# Fitting a minibinder to a BLUF domain-containing protein

The surface covered here belongs to a BLUF domain-containing protein from Anaerolineales. It runs from the edge of a β-sheet across a helix near the C-terminus, with a loop on either side. A 71-residue minibinder lies over it, using two helices and their connecting loop.

Target sequence: MLSIVYASSAVRLFTRSELVDLLEVSHTANNTHGITGMLLYRGGNFIQVIEGENEEVLQLYENIKADPRHKDVTLLTQDPITTRQFPDWSMGFRNLDKMTEEELAGYSDFLDNDFSPAFFKDKPTRAYILLLSFKDSMTD

Starting binder: MSKEELLKYILERLFEIYQEVFGKLEEIFIEAAKNDFKMDKSSKKKFKTLAKILFFLIRDIQIVKRMLKEQ

Predicted starting complex, target first:
């Protein structure tokens, strides 16, 4: 399997309803292709990890690069993996701006949980470190 | 040096710095894993500072890539 993390910029700031719509469409499409991952959004900037079978992940990344809603798509990591890091999500979402708990219902706050020694007995993936770094870049 | 050549040079340097900063973040996280994934206050502050620097670098890389496409 393959893990890709990329950064991109929204063409314009997304409203909360536009982010919810994006998540619903992305969740359905990615579940059909066996793709899991996490999408973080902060003030017009996306950080996304996608993971799954190599061909499916590479095709999705090419589609993202061609998507007019994204610009400045920049590959941050591309690593072979043996185990999914975000297996419970066809598409998870974290808007690091202000959102209510009702707007986040049904999505994972995976990066808000404390670290677990059992989960990280081996070295953590670069994808996990990048997502945690993005989250921490927002906190004082 | 042409404007395009200068931008490619700068982009390459930015990626080098990005990789070094990311490596430092990895070192801190690996060391925390040895201590039951707990960071002391000093390590948390360093991680937070490096994380901010990393995302400034990512933004700068995106800007320079855009400038190259406009050439």
């Amino acid at each position: 399997m393959l893990s890709i993390v990329y950064a991109s910029s929204a063409v314009r700031l997304f409203t909360r309803s536009e982010l919810v719509d994006l998540l619903e469409v992305s969740h359905t499409a990615n579940n059909t292709h066996g793709i899991t991952g996490m999408l973080l959004y902060r003030g017009g900037n996306f950080i996304q990890v996608i993971e799954g079978e190599n061909e499916e992940v590479l095709q999705l990344y090419e589609n993202i690069k061609a998507d007019p809603r994204h610009k400045d798509v920049t590959l941050l990591t591309q690593d072979p993996i043996t185990t999914r890091q975000f297996p419970d999500w066809s598409m998870g979402f974290r808007n690091l701006d202000k959102m209510t708990e009702e707007e986040l219902a049904g999505y994972s706050d995976f990066l808000d949980n404390d670290f677990s020694p059992a989960f990280f007995k081996d070295k953590p993936t670069r994808a996990y470190i990048l997502l945690l770094s993005f989250k921490d870049s927002m906190t004082d | 040096m042409s404007k395009e050549e200068l931008l490619k040079y700068i982009l390459e340097r930015l990626f080098e710095i990005y990789q070094e900063v990311f490596g430092k973040l990895e070192e801190i996280f690996i060391e925390a894993a040895k201590n039951d994934f707990k960071m002391d206050k000093s390590s948390k502050k360093k991680f937070k500072t490096l994380a901010k620097i990393l995302f400034f670098l990512i933004r700068d890389i995106q800007i320079v890539k855009r400038m190259l496409k406009e050439q």

All structures, and all judgments of whether binding rises, falls or holds, come from computation rather than measurement. Every swap is in the binder. Each mutant is built from and compared with the parent sequence, the best design up to that point.

## Helix 2 and the flanks of the interface

The first mutant combines K48E and F55M. K48 grazes target D136, T139 and D140, while F55 rests against target I47, S133, F134 and S137. Per the model, binding moves neither up nor down, and the parent sequence stays. E48 makes no lasting contact, but M55 keeps the same partners, suggesting that a flexible hydrophobic chain can stand in for the ring.

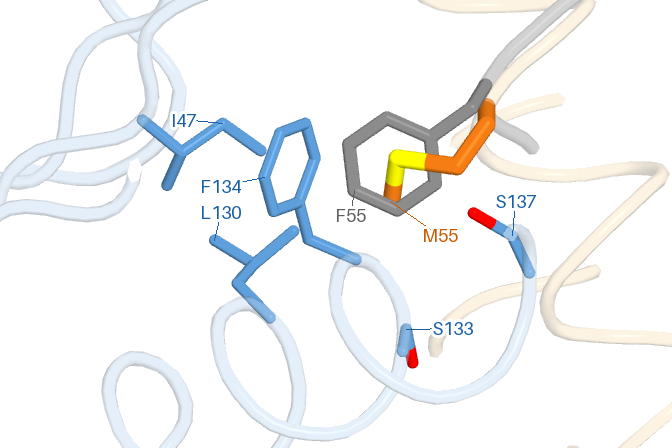
F55M beside target I47, S133, F134 and S137, with the old side chain gray, the new one orange and target residues blue. The close-ups each come from a single predicted structure, whose polar contacts are dashed; the text counts only contacts that most of the models share.

Next come E26Y and Q62N. E26 lies against target R126 and I129, and Q62 hydrogen-bonds to the backbone of target D72. The computed binding call is a loss. The mutant cannot be placed reliably on the target. The shorter asparagine may fall short of that backbone, though the tyrosine could also be responsible.

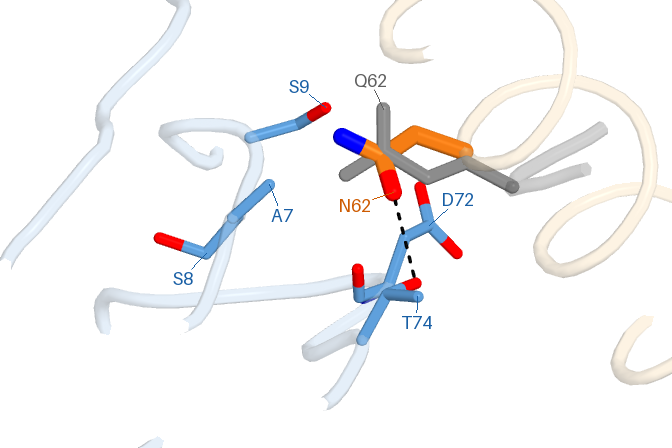
Q62N near target D72 and T74.

Q62Y alone replaces the same hydrogen-bonding glutamine. This is predicted to be an affinity-reducing change, again with an uncertain binding position. A bulky ring probably cannot reproduce the fit of the slim amide against target D72.

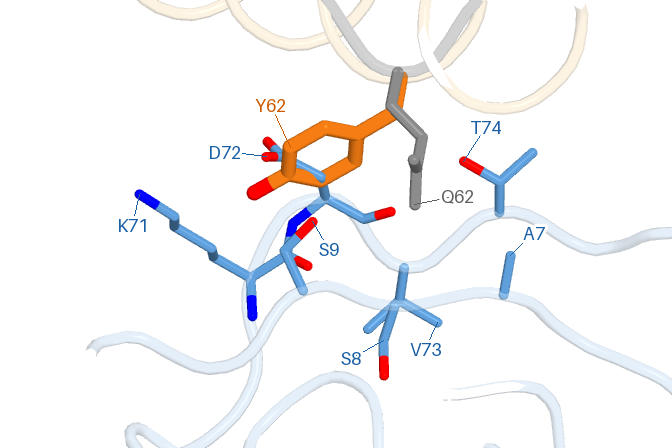
Q62Y, laid onto the earlier design's pose, near target K71, D72, V73 and T74.

## Helix 1 and the connecting loop

L25A trims a leucine that only brushes target I129 and S133. Modelled binding stays level, so the swap is not kept. A25 still skims I129, and nearby contacts shuffle: binder F29, for example, trades target P124 and L132 for T125. The leucine appears to contribute little.

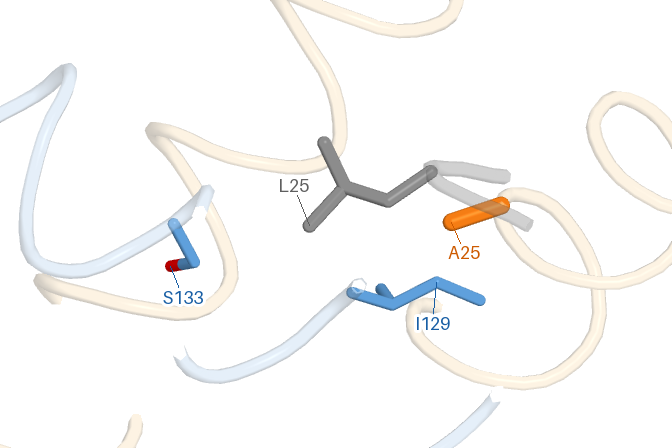
L25A beside target I129 and S133.

In the loop, D36N and F37Y arrive together. D36 grazes target P117, and F37 leans on target F115 and P117. The predicted call is no change, leaving the parent sequence in place. N36 has no steady partner, Y37 shifts to target F120, and binder F55 loses target I47 and S133. The loop seems to allow more than one arrangement.

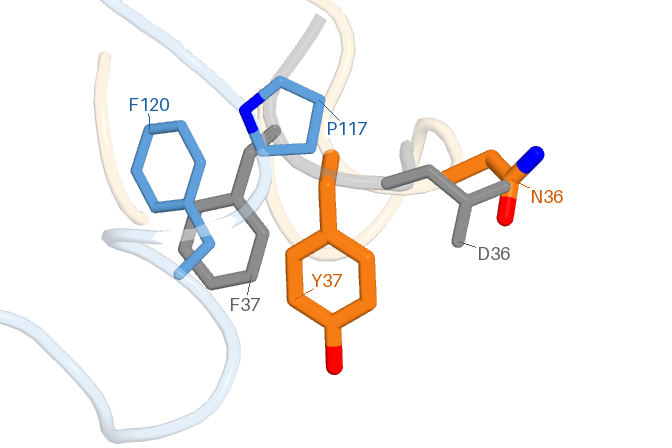
F37Y and D36N near target P117 and F120, with the old binder laid onto the new pose.

Q19F and F22T alter a glutamine in light contact with target R126 and a ring covering target R126, I129 and L130. The pair is predicted to reduce affinity sharply, and no dependable complex emerges. Threonine probably covers too little of this hydrophobic patch, although Q19F may share the blame.

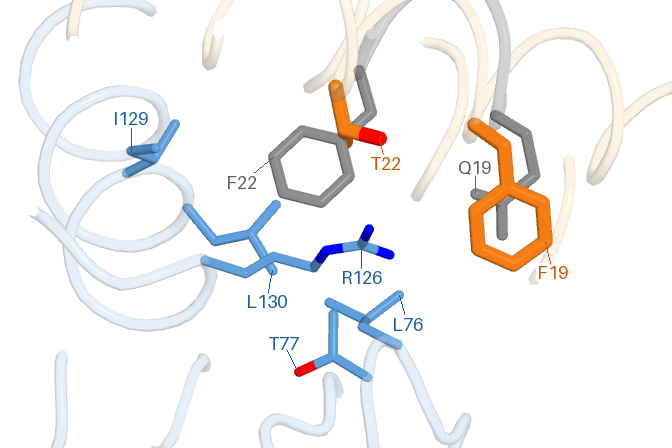
F22T and Q19F near target R126, I129 and L130.

F15M replaces a ring just reaching target T74, while Q62N again shortens the partner of target D72. Per the model, binding moves downward, and the binder's placement is unclear. Neither swap is isolated, but every replacement of Q62 has accompanied a loss, which suggests that glutamine's reach matters.

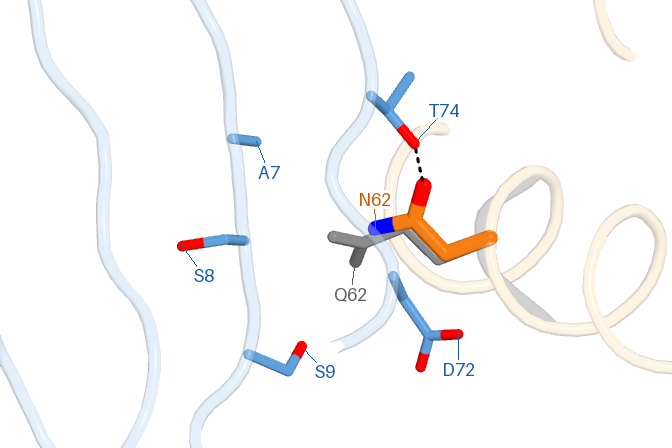
Q62N near target S8, D72 and T74.

F22Q, on its own, changes the ring over target R126, I129 and L130. The computed call is a loss, with no trustworthy pose. This loss belongs to position 22: a polar amide is presumably poor cover for isoleucine and leucine.

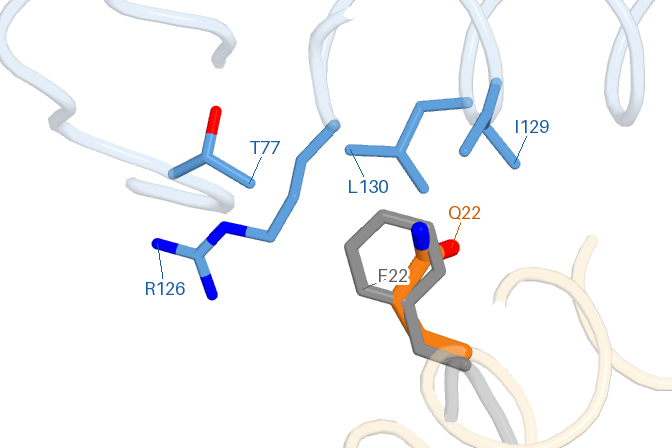
F22Q near target R126, I129 and L130.

## The sheet edge and the rim

I58D changes a helix 2 isoleucine that sits against target L76, on a strand. The mutant is predicted to be strongly affinity-reducing, and its position on the target is unresolved. Burying a carboxylate against leucine would strip away its water without supplying a polar partner, a likely reason for the penalty.

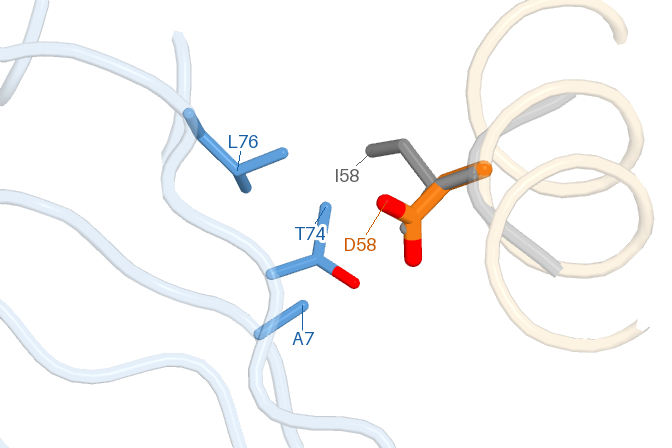
I58D, laid onto the earlier design's pose, near target A7, T74 and L76.

I30N and F56K exchange hydrophobic residues for polar ones. I30 grazes target K123, and F56 has no regular target contact. Modelled binding moves far upward, and this mutant becomes the parent sequence. Neither new side chain holds a contact, so the interface does not explain the gain. Removing exposed hydrophobic surface may favor the bound arrangement, but neither swap can be credited alone.

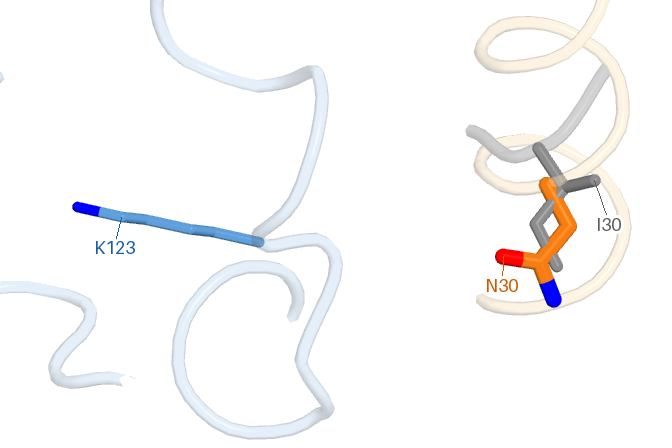
I30N near target K123.

L54A and R59Q follow on helix 2, where L54 brushes target L130 and S133 and R59 has no steady partner. The predicted call is a loss. A54 is out of contact, Q59 skims target N45, and binder F55 leaves target I47 and S133 for N45. Either swap may disturb how the helix sits.

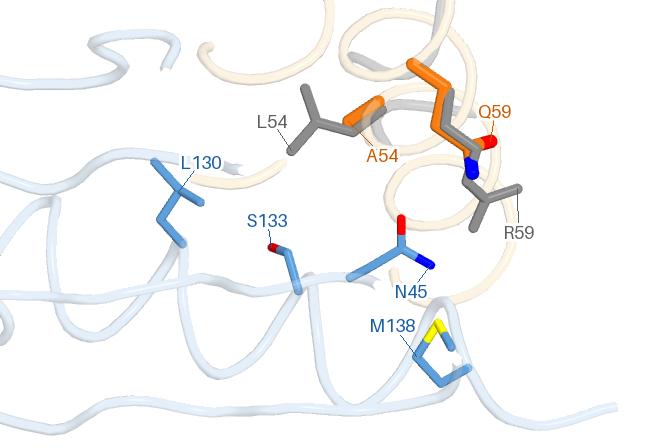
R59Q and L54A near target N45, L130 and S133.

F37W and R66N act at opposite ends of the interface. F37 now rests on target P117 and F120, while R66 forms a salt bridge with target D72, close to the positive target K71. The model treats the pair as affinity-reducing. W37 moves to target P124, and N66 merely grazes D72. The lost salt bridge is a plausible cause, though the larger ring may contribute.

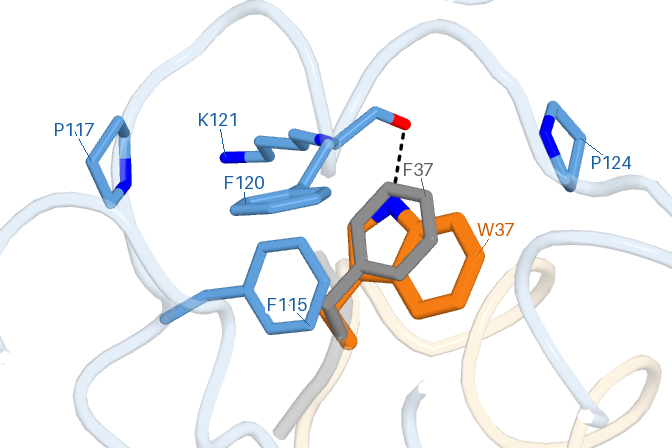
F37W among target P117, F120 and P124.

## Along helix 1

F15W enlarges the ring that just reaches target T74, and K46R changes a lysine with no steady target contact. Per the model, binding moves upward, and both swaps enter the parent sequence. W15 lies across target T74 and L76, while R46 still has no partner. Broader cover of the strand is the likelier explanation, although the swaps are not tested separately.

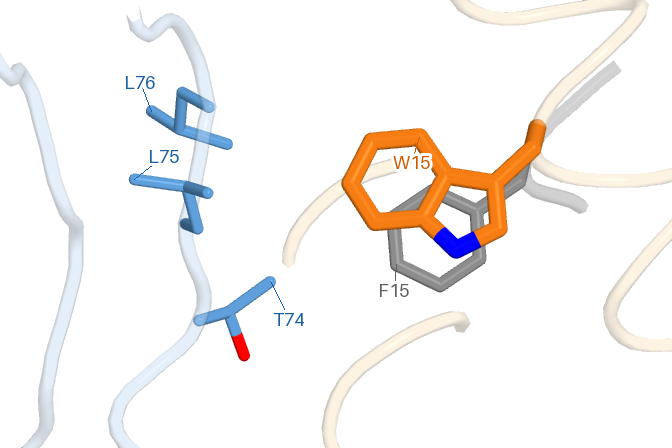
F15W beside target T74 and L76.

F29L changes a ring nestled among target F115, P124, Y128, I129 and L132. The computed call is a gain, and the swap is carried forward. L29 gives up Y128 but keeps the other partners. A smaller hydrophobic side chain may settle more comfortably here, even though it touches less.

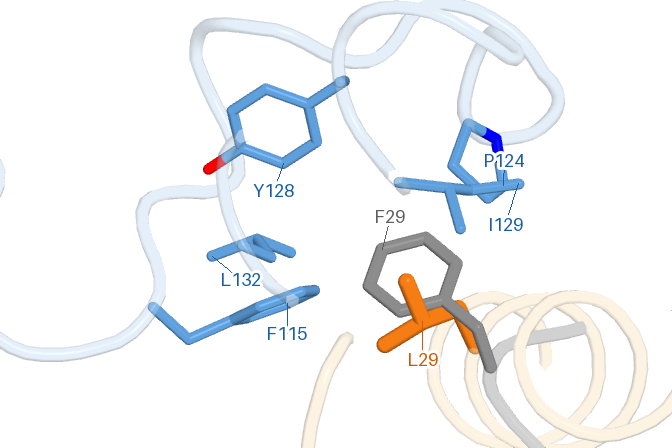
F29L among target F115, P124, Y128, I129 and L132.

Y18F removes the hydroxyl from a ring against target L76, and K65Q replaces a lysine now only brushing target V73 and T74. Together they are predicted to reduce affinity. F18 keeps L76 and Q65 gains a hydrogen bond to T74, while binder A51 loses target D136. These contacts give no clear cause, but they show that a new hydrogen bond need not improve the prediction.

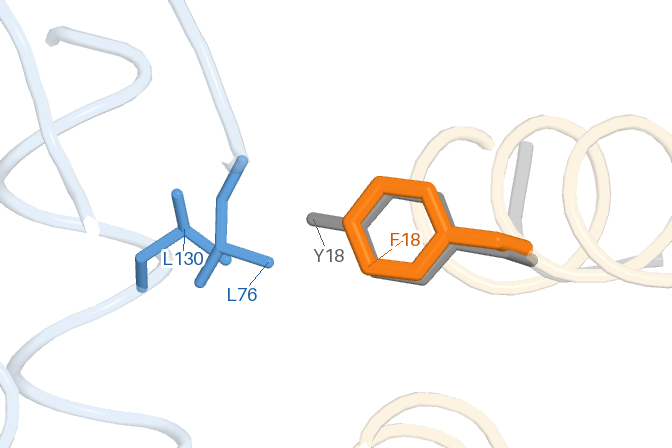
Y18F near target L76 and L130.

## The target's helix and neighboring loop

L25S and F55M change the leucine skimming target I129 and S133 and the ring against target I47, S133, F134 and S137. Modelled binding moves neither way, and the parent sequence stands. S25 still grazes I129, and M55 keeps all but I47. Both positions again look tolerant.

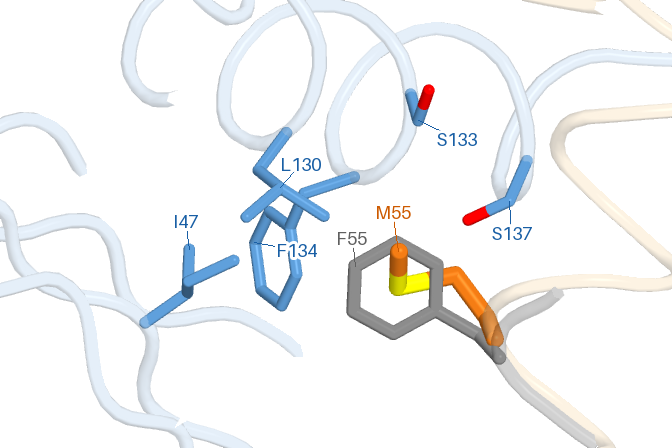
F55M near target I47, S133, F134 and S137.

Y18F returns at the target L76 contact, now with F37G, which removes the ring on target P117 and F120. The predicted call is no change, so neither is kept. F18 holds L76, G37 only skims P117, and binder A33 picks up F120, perhaps compensating. This hints that K65Q drove the earlier loss with Y18F.

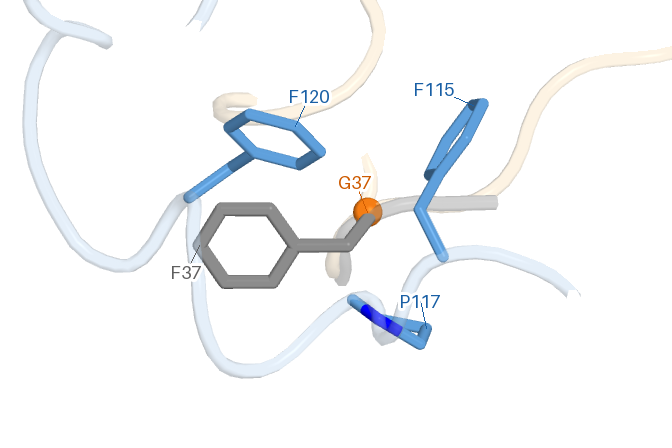
F37G near target F115, P117 and F120.

K48E is now tried alone. In this parent sequence, K48 lies against target D136 and T139 and hydrogen-bonds to T139. The swap is predicted to reduce affinity. E48 loses that bond and puts a negative charge beside D136. The earlier mutant carrying K48E may have escaped a penalty because the lysine was then only loosely engaged, though it also carried F55M.

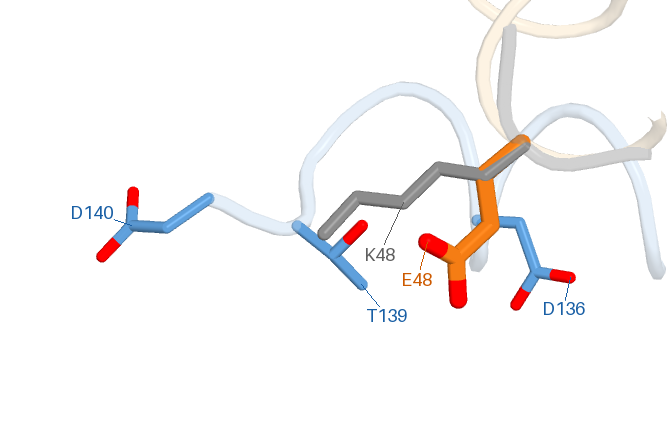
K48E near target D136, T139 and D140.

## What this target wants from a binder

The best design carries F15W, F29L, I30N, K46R and F56K. It is predicted to bind far better than the starting binder, with a confidently modelled interface.

Final binder: MSKEELLKYILERLWEIYQEVFGKLEEILNEAAKNDFKMDKSSKKRFKTLAKILFKLIRDIQIVKRMLKEQ

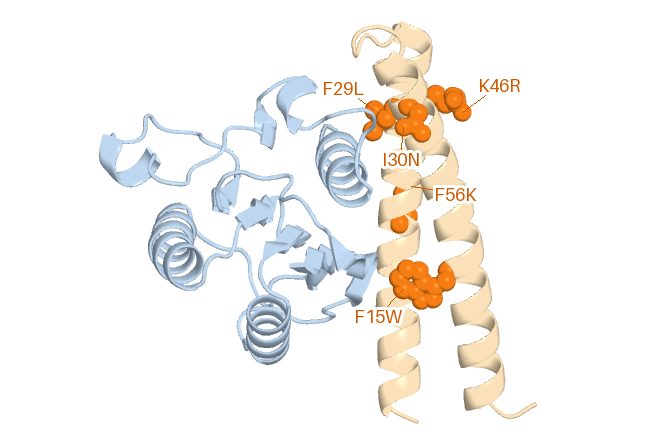
The final complex, with the target pale blue, the binder pale orange and side chains that differ from the start as orange spheres.

The predictions favor hydrophobic cover at the center: binder F22 over target I129 and L130, and I58 against target L76, joined on that strand by the rings of W15 and Y18. Leucine is preferred to phenylalanine at binder position 29, while position 55 appears to accept phenylalanine or methionine.

Around this center, they favor binder Q62 reaching the backbone of target D72, and positive side chains facing acidic ones: R59 and R66 form salt bridges with target D72 in the final model, and K48 sits beside target D136. Polar residues at binder positions 30 and 56 are favored as a pair, and positions 25 and 37 tolerate small side chains.

The predictions argue against a polar residue at binder position 22, a negative charge at 58 or at an engaged 48, and a shorter or bulkier replacement for Q62.